# Designing a minibinder for a DUF4258 domain-containing protein

The target is a DUF4258 domain-containing protein.

Target sequence: MNNPHRLTKADLDTVRISRHAREVMARRAIAEVDVARTLVNGSSHPHKGLRRYILGDLCVVFAPDDRVVVTVLLFTEERWTDEDARRR

Starting binder: NLSDKELLIEILKKYRPLSENAQERMFEREAKRSKKLKKIPEEIKNSEAFKKKVKGTKEVEKKYKESKGKDFTKSDLLEANDKIVDKLIKALE

The predicted pose of the binder on its target:
Amino acid sequence: MNNPHRLTKADLDTVRISRHAREVMARRAIAEVDVARTLVNGSSHPHKGLRRYILGDLCVVFAPDDRVVVTVLLFTEERWTDEDARRR
Amino acid sequence: NLSDKELLIEILKKYRPLSENAQERMFEREAKRSKKLKKIPEEIKNSEAFKKKVKGTKEVEKKYKESKGKDFTKSDLLEANDKIVDKLIKALE
């Protein structure tokens, strides 16, 4: 497997979660397993040198060069729909 | 239109949310598309299969935190929770 944007379960062992991301996760009641699931099974999107992995209402912002989760976002249906419409 | 049980199965298959909070959030989000304010029914939440999933995911998360990712890694966490989710899906089907 050689898709540079897709993470495998094994790739997770080298991923770090930043202090900021952990603080956000605690505030929003986001579990580590939710983040891990999103990195492996979410859709991947480039964004200003970072990658956004999106699954359901969860967006994990990942710095591929440092292999670190920078932050985590929860998308509302309204915000997600508006942003997608403008990008298309 | 999907029944509440079928909707929960769809959520589990599609997103595989492993925390109780993520499971509830994604169910409510998908239910909203039918223009209904819905939570997972208490009948389902009180079932033995659902209780086992909630307990199992909490235990696996605790094991992960206690190991600090050394003896029980992120990949182990995800794999264990996949098995727990699959058991719930089978019980609901």

All structures and binding outcomes here are computed predictions, not experimental measurements.

## Variant 1

Is R16Q+R33F+N81Y an upgrade or a downgrade on the starting design, our incumbent? A large predicted downgrade.

In the incumbent, binder Arg16 lies against target Arg37, binder Asn81 meets target Val33, and binder Arg33 has no lasting contact. The variant cannot be placed reliably on the target, so its contacts offer no explanation.

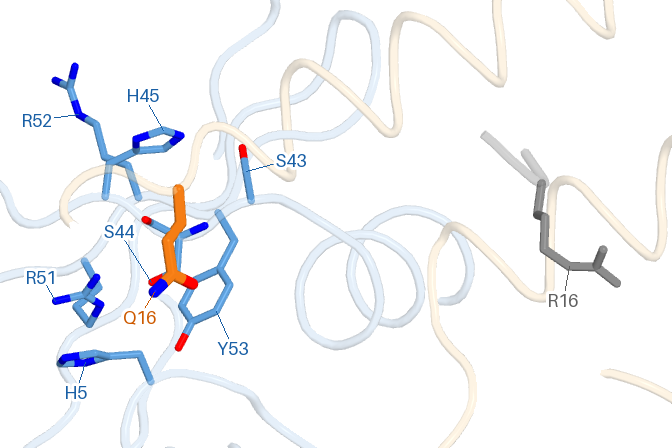
R16Q overlaid on the starting pose near target His45, Arg51 and Tyr53, with the old side chain gray, the new orange and target residues blue. Throughout, dashed lines are the polar contacts of just the one model drawn; the discussion ignores those that don't recur across predictions.

## Variant 2

Where does R33K land relative to the incumbent? Far above it in predicted binding, and it becomes the incumbent.

Neither side chain at this helix 2 position holds onto the target. Elsewhere, binder Asn81 and the backbone of binder Leu78 gain hydrogen bonds to target Arg37, so the benefit may be indirect.

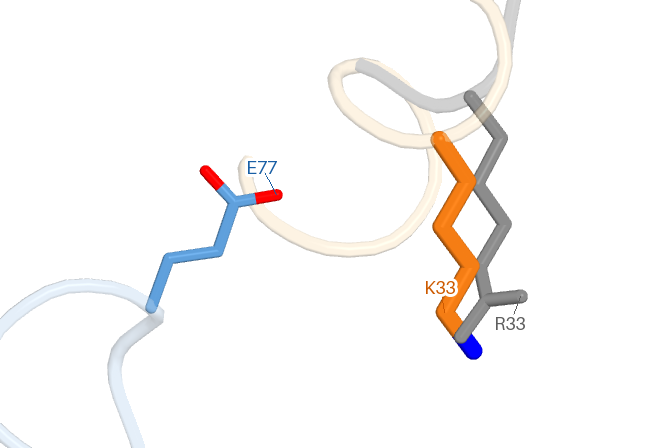
R33K with target Glu77.

## Variant 3

Would you expect R16K+L78I+E79T to improve, impair or maintain binding? It likely impairs it.

On binder helix 5, Thr79 gains a hydrogen bond to target Lys9, but Ile78 loses leucine's reach to target Leu12 and Val40. Isoleucine branches nearer the backbone and may fit this patch less well. Binder Lys16 behaves much like the arginine.

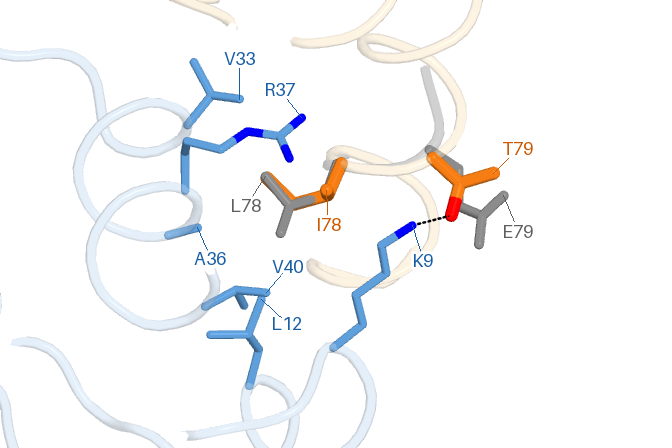
L78I+E79T with target Lys9, Leu12 and Val40.

## Variant 4

Is K32E+L77P+L78F a step up or down? A long step down, as modelled.

No dependable placement emerges. The edits replace binder Lys32, which pairs with target Glu77, and neighbouring interface leucines on helix 5. Charge repulsion and a helix distorted by proline are both plausible causes.

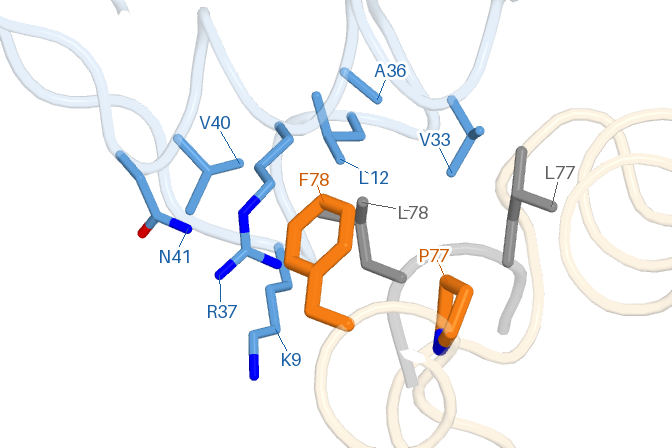
L77P+L78F with target Val33, Ala36 and Val40.

## Variant 5

Where would you place L18G+K74L+N81Q against the incumbent? Far above it, by prediction, and all three edits carry forward.

Binder loop residue 18 trades packing on target Val33 for a backbone hydrogen bond to target Asp34, perhaps through glycine's flexibility. On helix 5, binder Leu74 gives up lysine's hydrogen bond to the target's Val15 backbone but covers target Ala36 as well as Leu12, a suitably nonpolar setting. Binder Gln81 keeps asparagine's contacts. No edit can claim the gain alone.

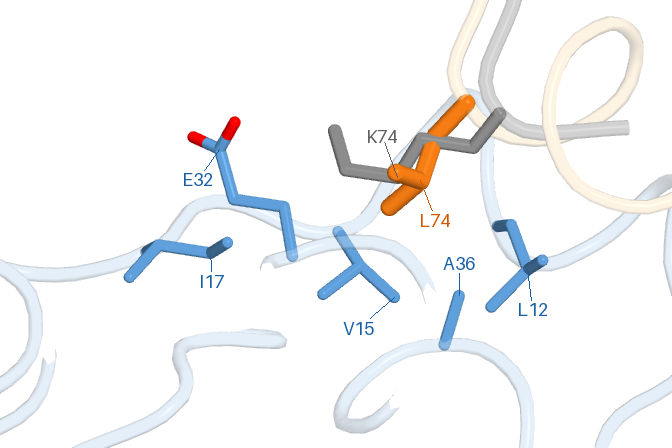
K74L with target Leu12, Val15 and Ala36.

## Variant 6

Does L74M strengthen, weaken or preserve binding? It likely preserves it, so the incumbent stays.

Binder Met74 keeps leucine's contacts with target Leu12 and Ala36 and also reaches target Ile17. Either hydrophobic side chain seems adequate.

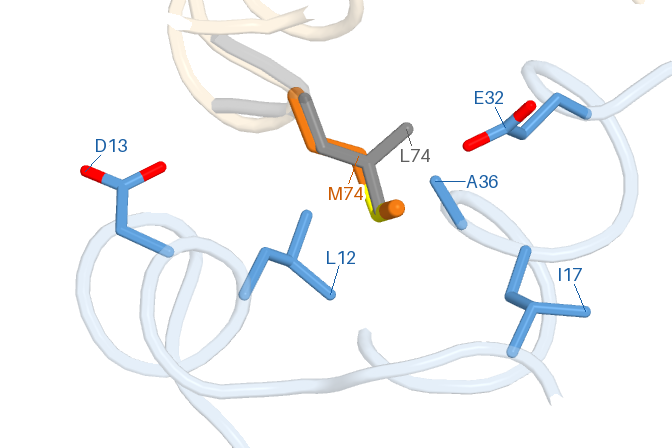
L74M with target Leu12, Ile17 and Ala36.

## Variant 7

Is R16K+M26L+Q81N an upgrade or a downgrade? Neither: the prediction is a sideways move.

Binder Lys16 keeps a positive charge beside target Arg37, and binder Leu26 settles against target Gly56. The shorter binder Asn81 still meets target Val33 but loses the hydrogen bond to target Arg37, which therefore looks dispensable.

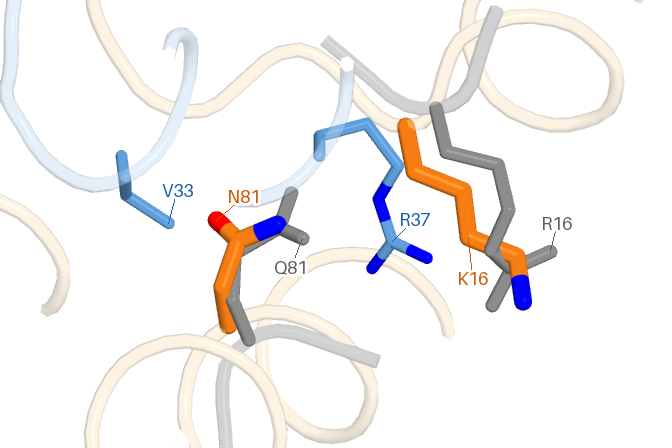
R16K+Q81N with target Val33 and Arg37.

## Variant 8

Where does Y15H+N21I+D82S land? Far below the incumbent in predicted binding.

Binder Ser82, on helix 5, cannot replace aspartate's salt bridges to target Lys9 and Arg37. On helix 1, binder His15 loses tyrosine's contact with target Leu55. Either loss could outweigh the new packing of binder Ile21 against target Ala29.

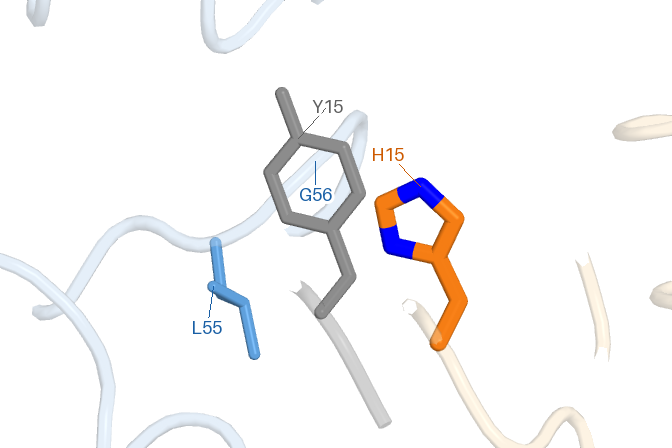
Y15H with target Leu55 and Gly56.

## Variant 9

Does M26L alone improve, impair or maintain binding? It likely maintains it, and methionine stays.

On helix 2, binder Met26 only grazes target Leu55, Gly56 and Asp57. Leucine rests more fully against the latter pair, but a snugger contact need not bring a gain.

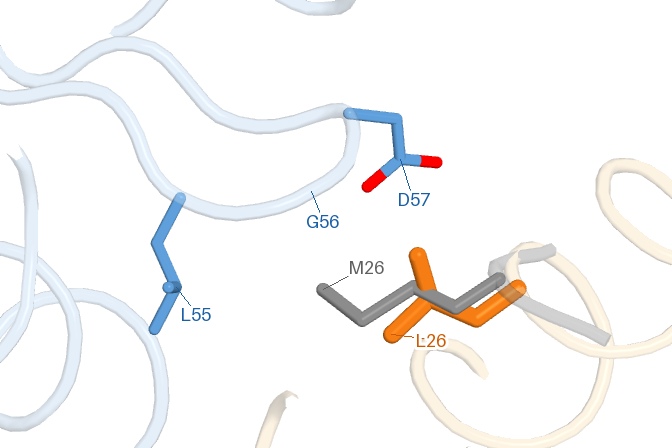
M26L with target Leu55, Gly56 and Asp57.

## Variant 10

Would you call R16K+G18L+Q81N an upgrade or a downgrade? A severe downgrade, as computed.

Binder Leu18 regains target Val33 but forfeits the backbone hydrogen bond to target Asp34. The other edits are tolerated in variant 7, which points to losing glycine as the probable cause.

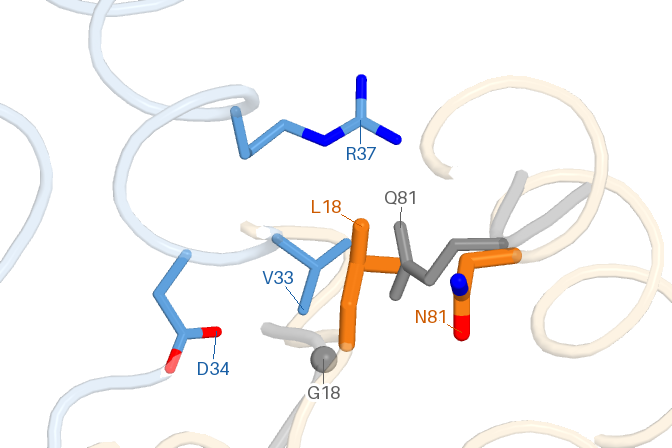
G18L+Q81N with target Val33, Asp34 and Arg37.

## Variant 11

How does N21S stand against the incumbent? On par, by prediction, so it is not kept.

Binder Asn21, on helix 2, merely brushes target Ala29, whereas serine hydrogen-bonds to that residue's backbone. Such a bond may only repay the cost of displacing water.

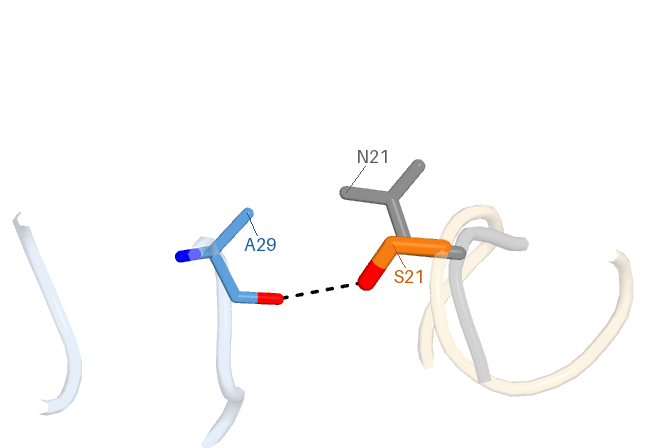
N21S with target Ala29.

## Variant 12

Will L77F help binding, hurt it or leave it alone? It is expected to change little, and leucine stays.

Both side chains at this helix 5 position lean on target Val33. The larger ring finds no additional partner, which may explain the tie.

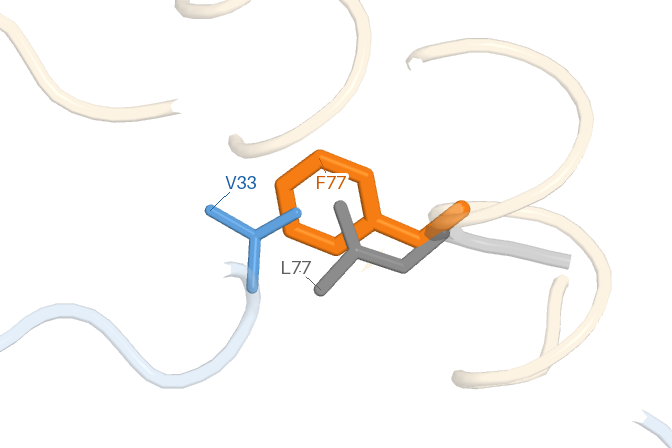
L77F with target Val33.

## Variant 13

Is R16Y+R29F+K65E a step up or down? A predicted step down.

Binder Tyr16 removes the like charge beside target Arg37, and binder Phe29 extends its packing from target Asp57 to Gly56. On helix 4, however, binder Glu65 loses lysine's faint contact with target Glu32. Repulsion between these acids might contribute, but the contacts leave the cause unsettled.

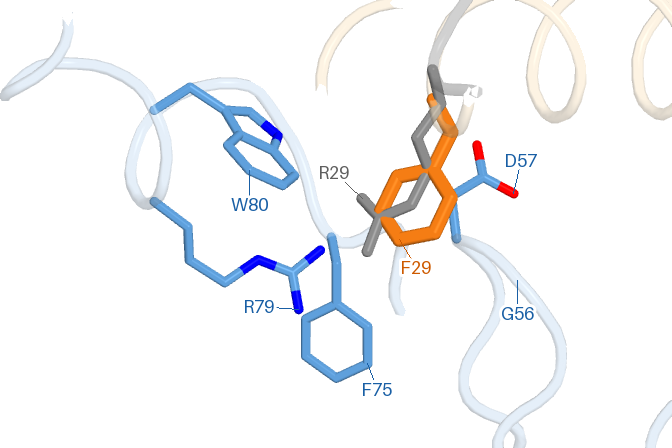
R29F with target Gly56 and Asp57.

## Variant 14

Where does R16K+M26I+L78F sit relative to the incumbent? Below it, as modelled.

Binder Lys16 and Ile26 change little. Binder Phe78 keeps leucine's partners and adds a backbone hydrogen bond to target Arg37, yet binder Gln81 loses its own bond to that arginine, and binder Asp82 its salt bridge to target Lys9. The bulky ring may disturb its neighbours.

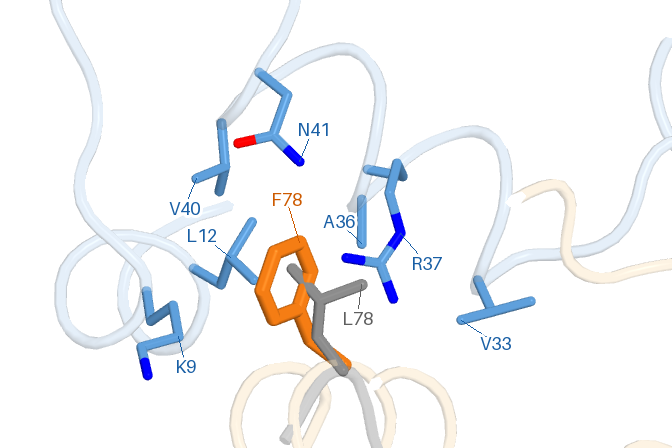
L78F with target Lys9, Arg37 and Val40.

## Variant 15

Should A22Y+F50Y+D71S improve, impair or maintain binding? It likely improves it, and the variant becomes the incumbent.

On helix 2, binder Ala22 hardly reaches target Asp34. Tyrosine lies against target Asp34 and Leu58 and hydrogen-bonds to the target's Leu55 backbone, a setting suited to a ring with a polar tip. Binder positions 50 and 71 make no persistent contact before or after, so A22Y is the plausible contributor, though it is not tested alone.

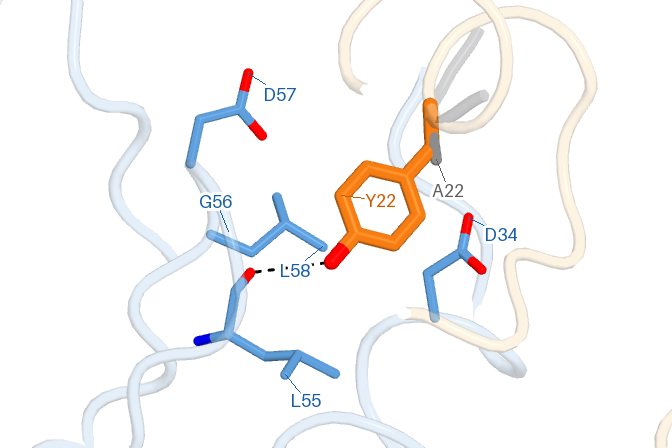
A22Y with target Asp34, Leu55 and Leu58.

## Variant 16

Is L78K an upgrade or a downgrade? A predicted downgrade.

Binder Lys78 loses leucine's packing with target Lys9 and Ala36 and puts a positive charge near target Arg37. Binder Asp82 also loses its salt bridge to target Lys9. A nonpolar patch edged with positive charges seems a poor home for lysine.

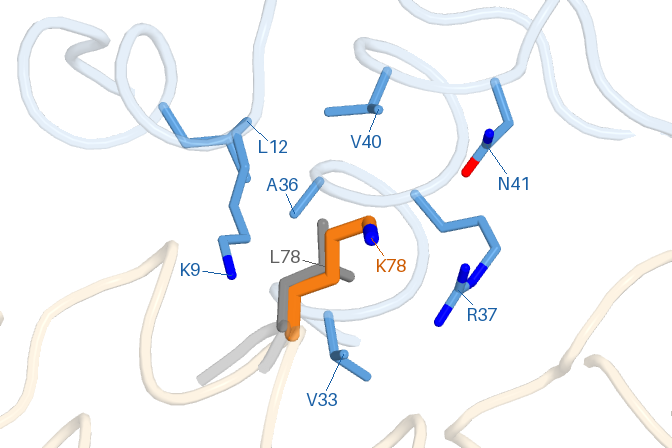
L78K with target Lys9, Ala36 and Arg37.

## Variant 17

Where does N21K+K52E+E61S land? Level with the incumbent in predicted binding, so nothing carries forward.

On helix 4, binder Ser61 sheds glutamate's contacts with target Val33 along with its like charge near target Glu32, effects that may cancel. Binder Lys21 swaps a hydrogen bond for packing at target Ala29, and binder position 52 remains unengaged.

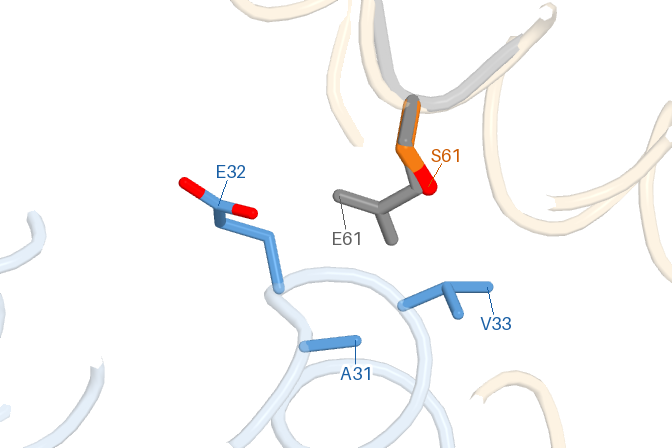
E61S with target Ala31, Glu32 and Val33.

## Variant 18

Does S19Y+M26Y+D82K strengthen, weaken or preserve binding? It is expected to weaken it greatly.

Binder loop residue 19 exchanges its hydrogen bonds to target Asp34 for packing along target Ala29, Ile30 and Ala31. Reversing the charge at binder position 82 removes the salt bridges to target Lys9 and Arg37. Binder Tyr26 gains a hydrogen bond to the target's Asp57 backbone, apparently too little compensation.

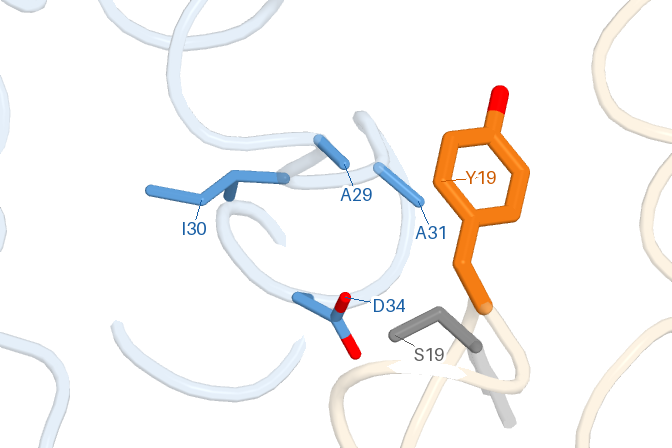
S19Y with target Ala29, Ile30, Ala31 and Asp34.

## Variant 19

Is Y15W a step up or down? A sideways step, by prediction, and tyrosine stays.

Both rings cover target Leu55 and Gly56 from binder helix 1, so tryptophan's extra surface appears to add little.

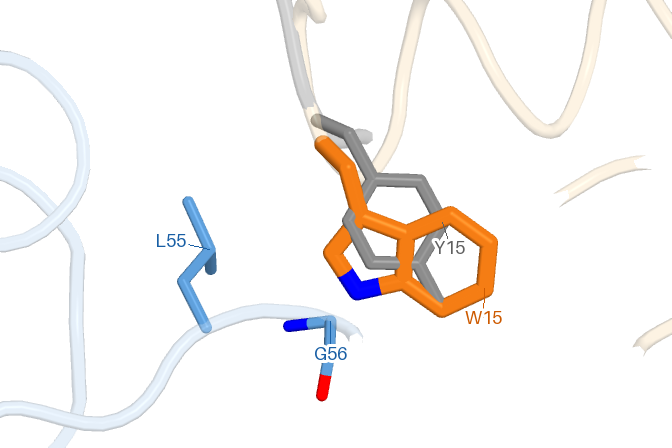
Y15W with target Leu55 and Gly56.

## What does this target want from a binder?

The best design is variant 15, which carries L18G+A22Y+R33K+F50Y+D71S+K74L+N81Q and is predicted to bind far better than the start.

Final binder: NLSDKELLIEILKKYRPGSENYQERMFEREAKKSKKLKKIPEEIKNSEAYKKKVKGTKEVEKKYKESKGKSFTLSDLLEAQDKIVDKLIKALE

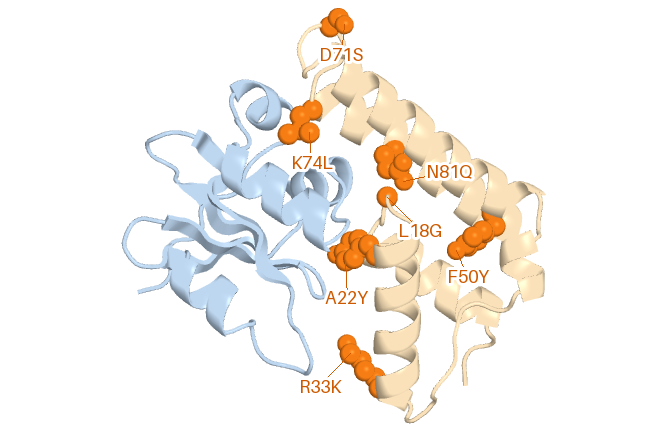
The final complex, with the target pale blue, the binder pale orange and side chains that differ from the start as orange spheres.

On binder helix 5, the predictions favor leucine or methionine at 74 and leucine at 78, covering the target's nonpolar patch of Leu12, Ala36 and Val40. Beside them, they favor binder Asp82, pairing with target Lys9 and Arg37.

Around target Asp34, they favor the binder's small Gly18 and Ser19, which supply hydrogen bonds. Aromatic rings at binder positions 15 and 22 suit the target's stretch from Leu55 to Leu58. Lysine is strongly preferred to arginine at binder position 33, without a direct contact to explain why. Binder positions 21, 26 and 77 tolerate modest changes.

The predictions argue against lysine at binder position 78. Less certainly, since these edits come in groups, they also disfavor isoleucine or phenylalanine there, proline in helix 5, bulky residues at 18 or 19, and losing the acid at 82.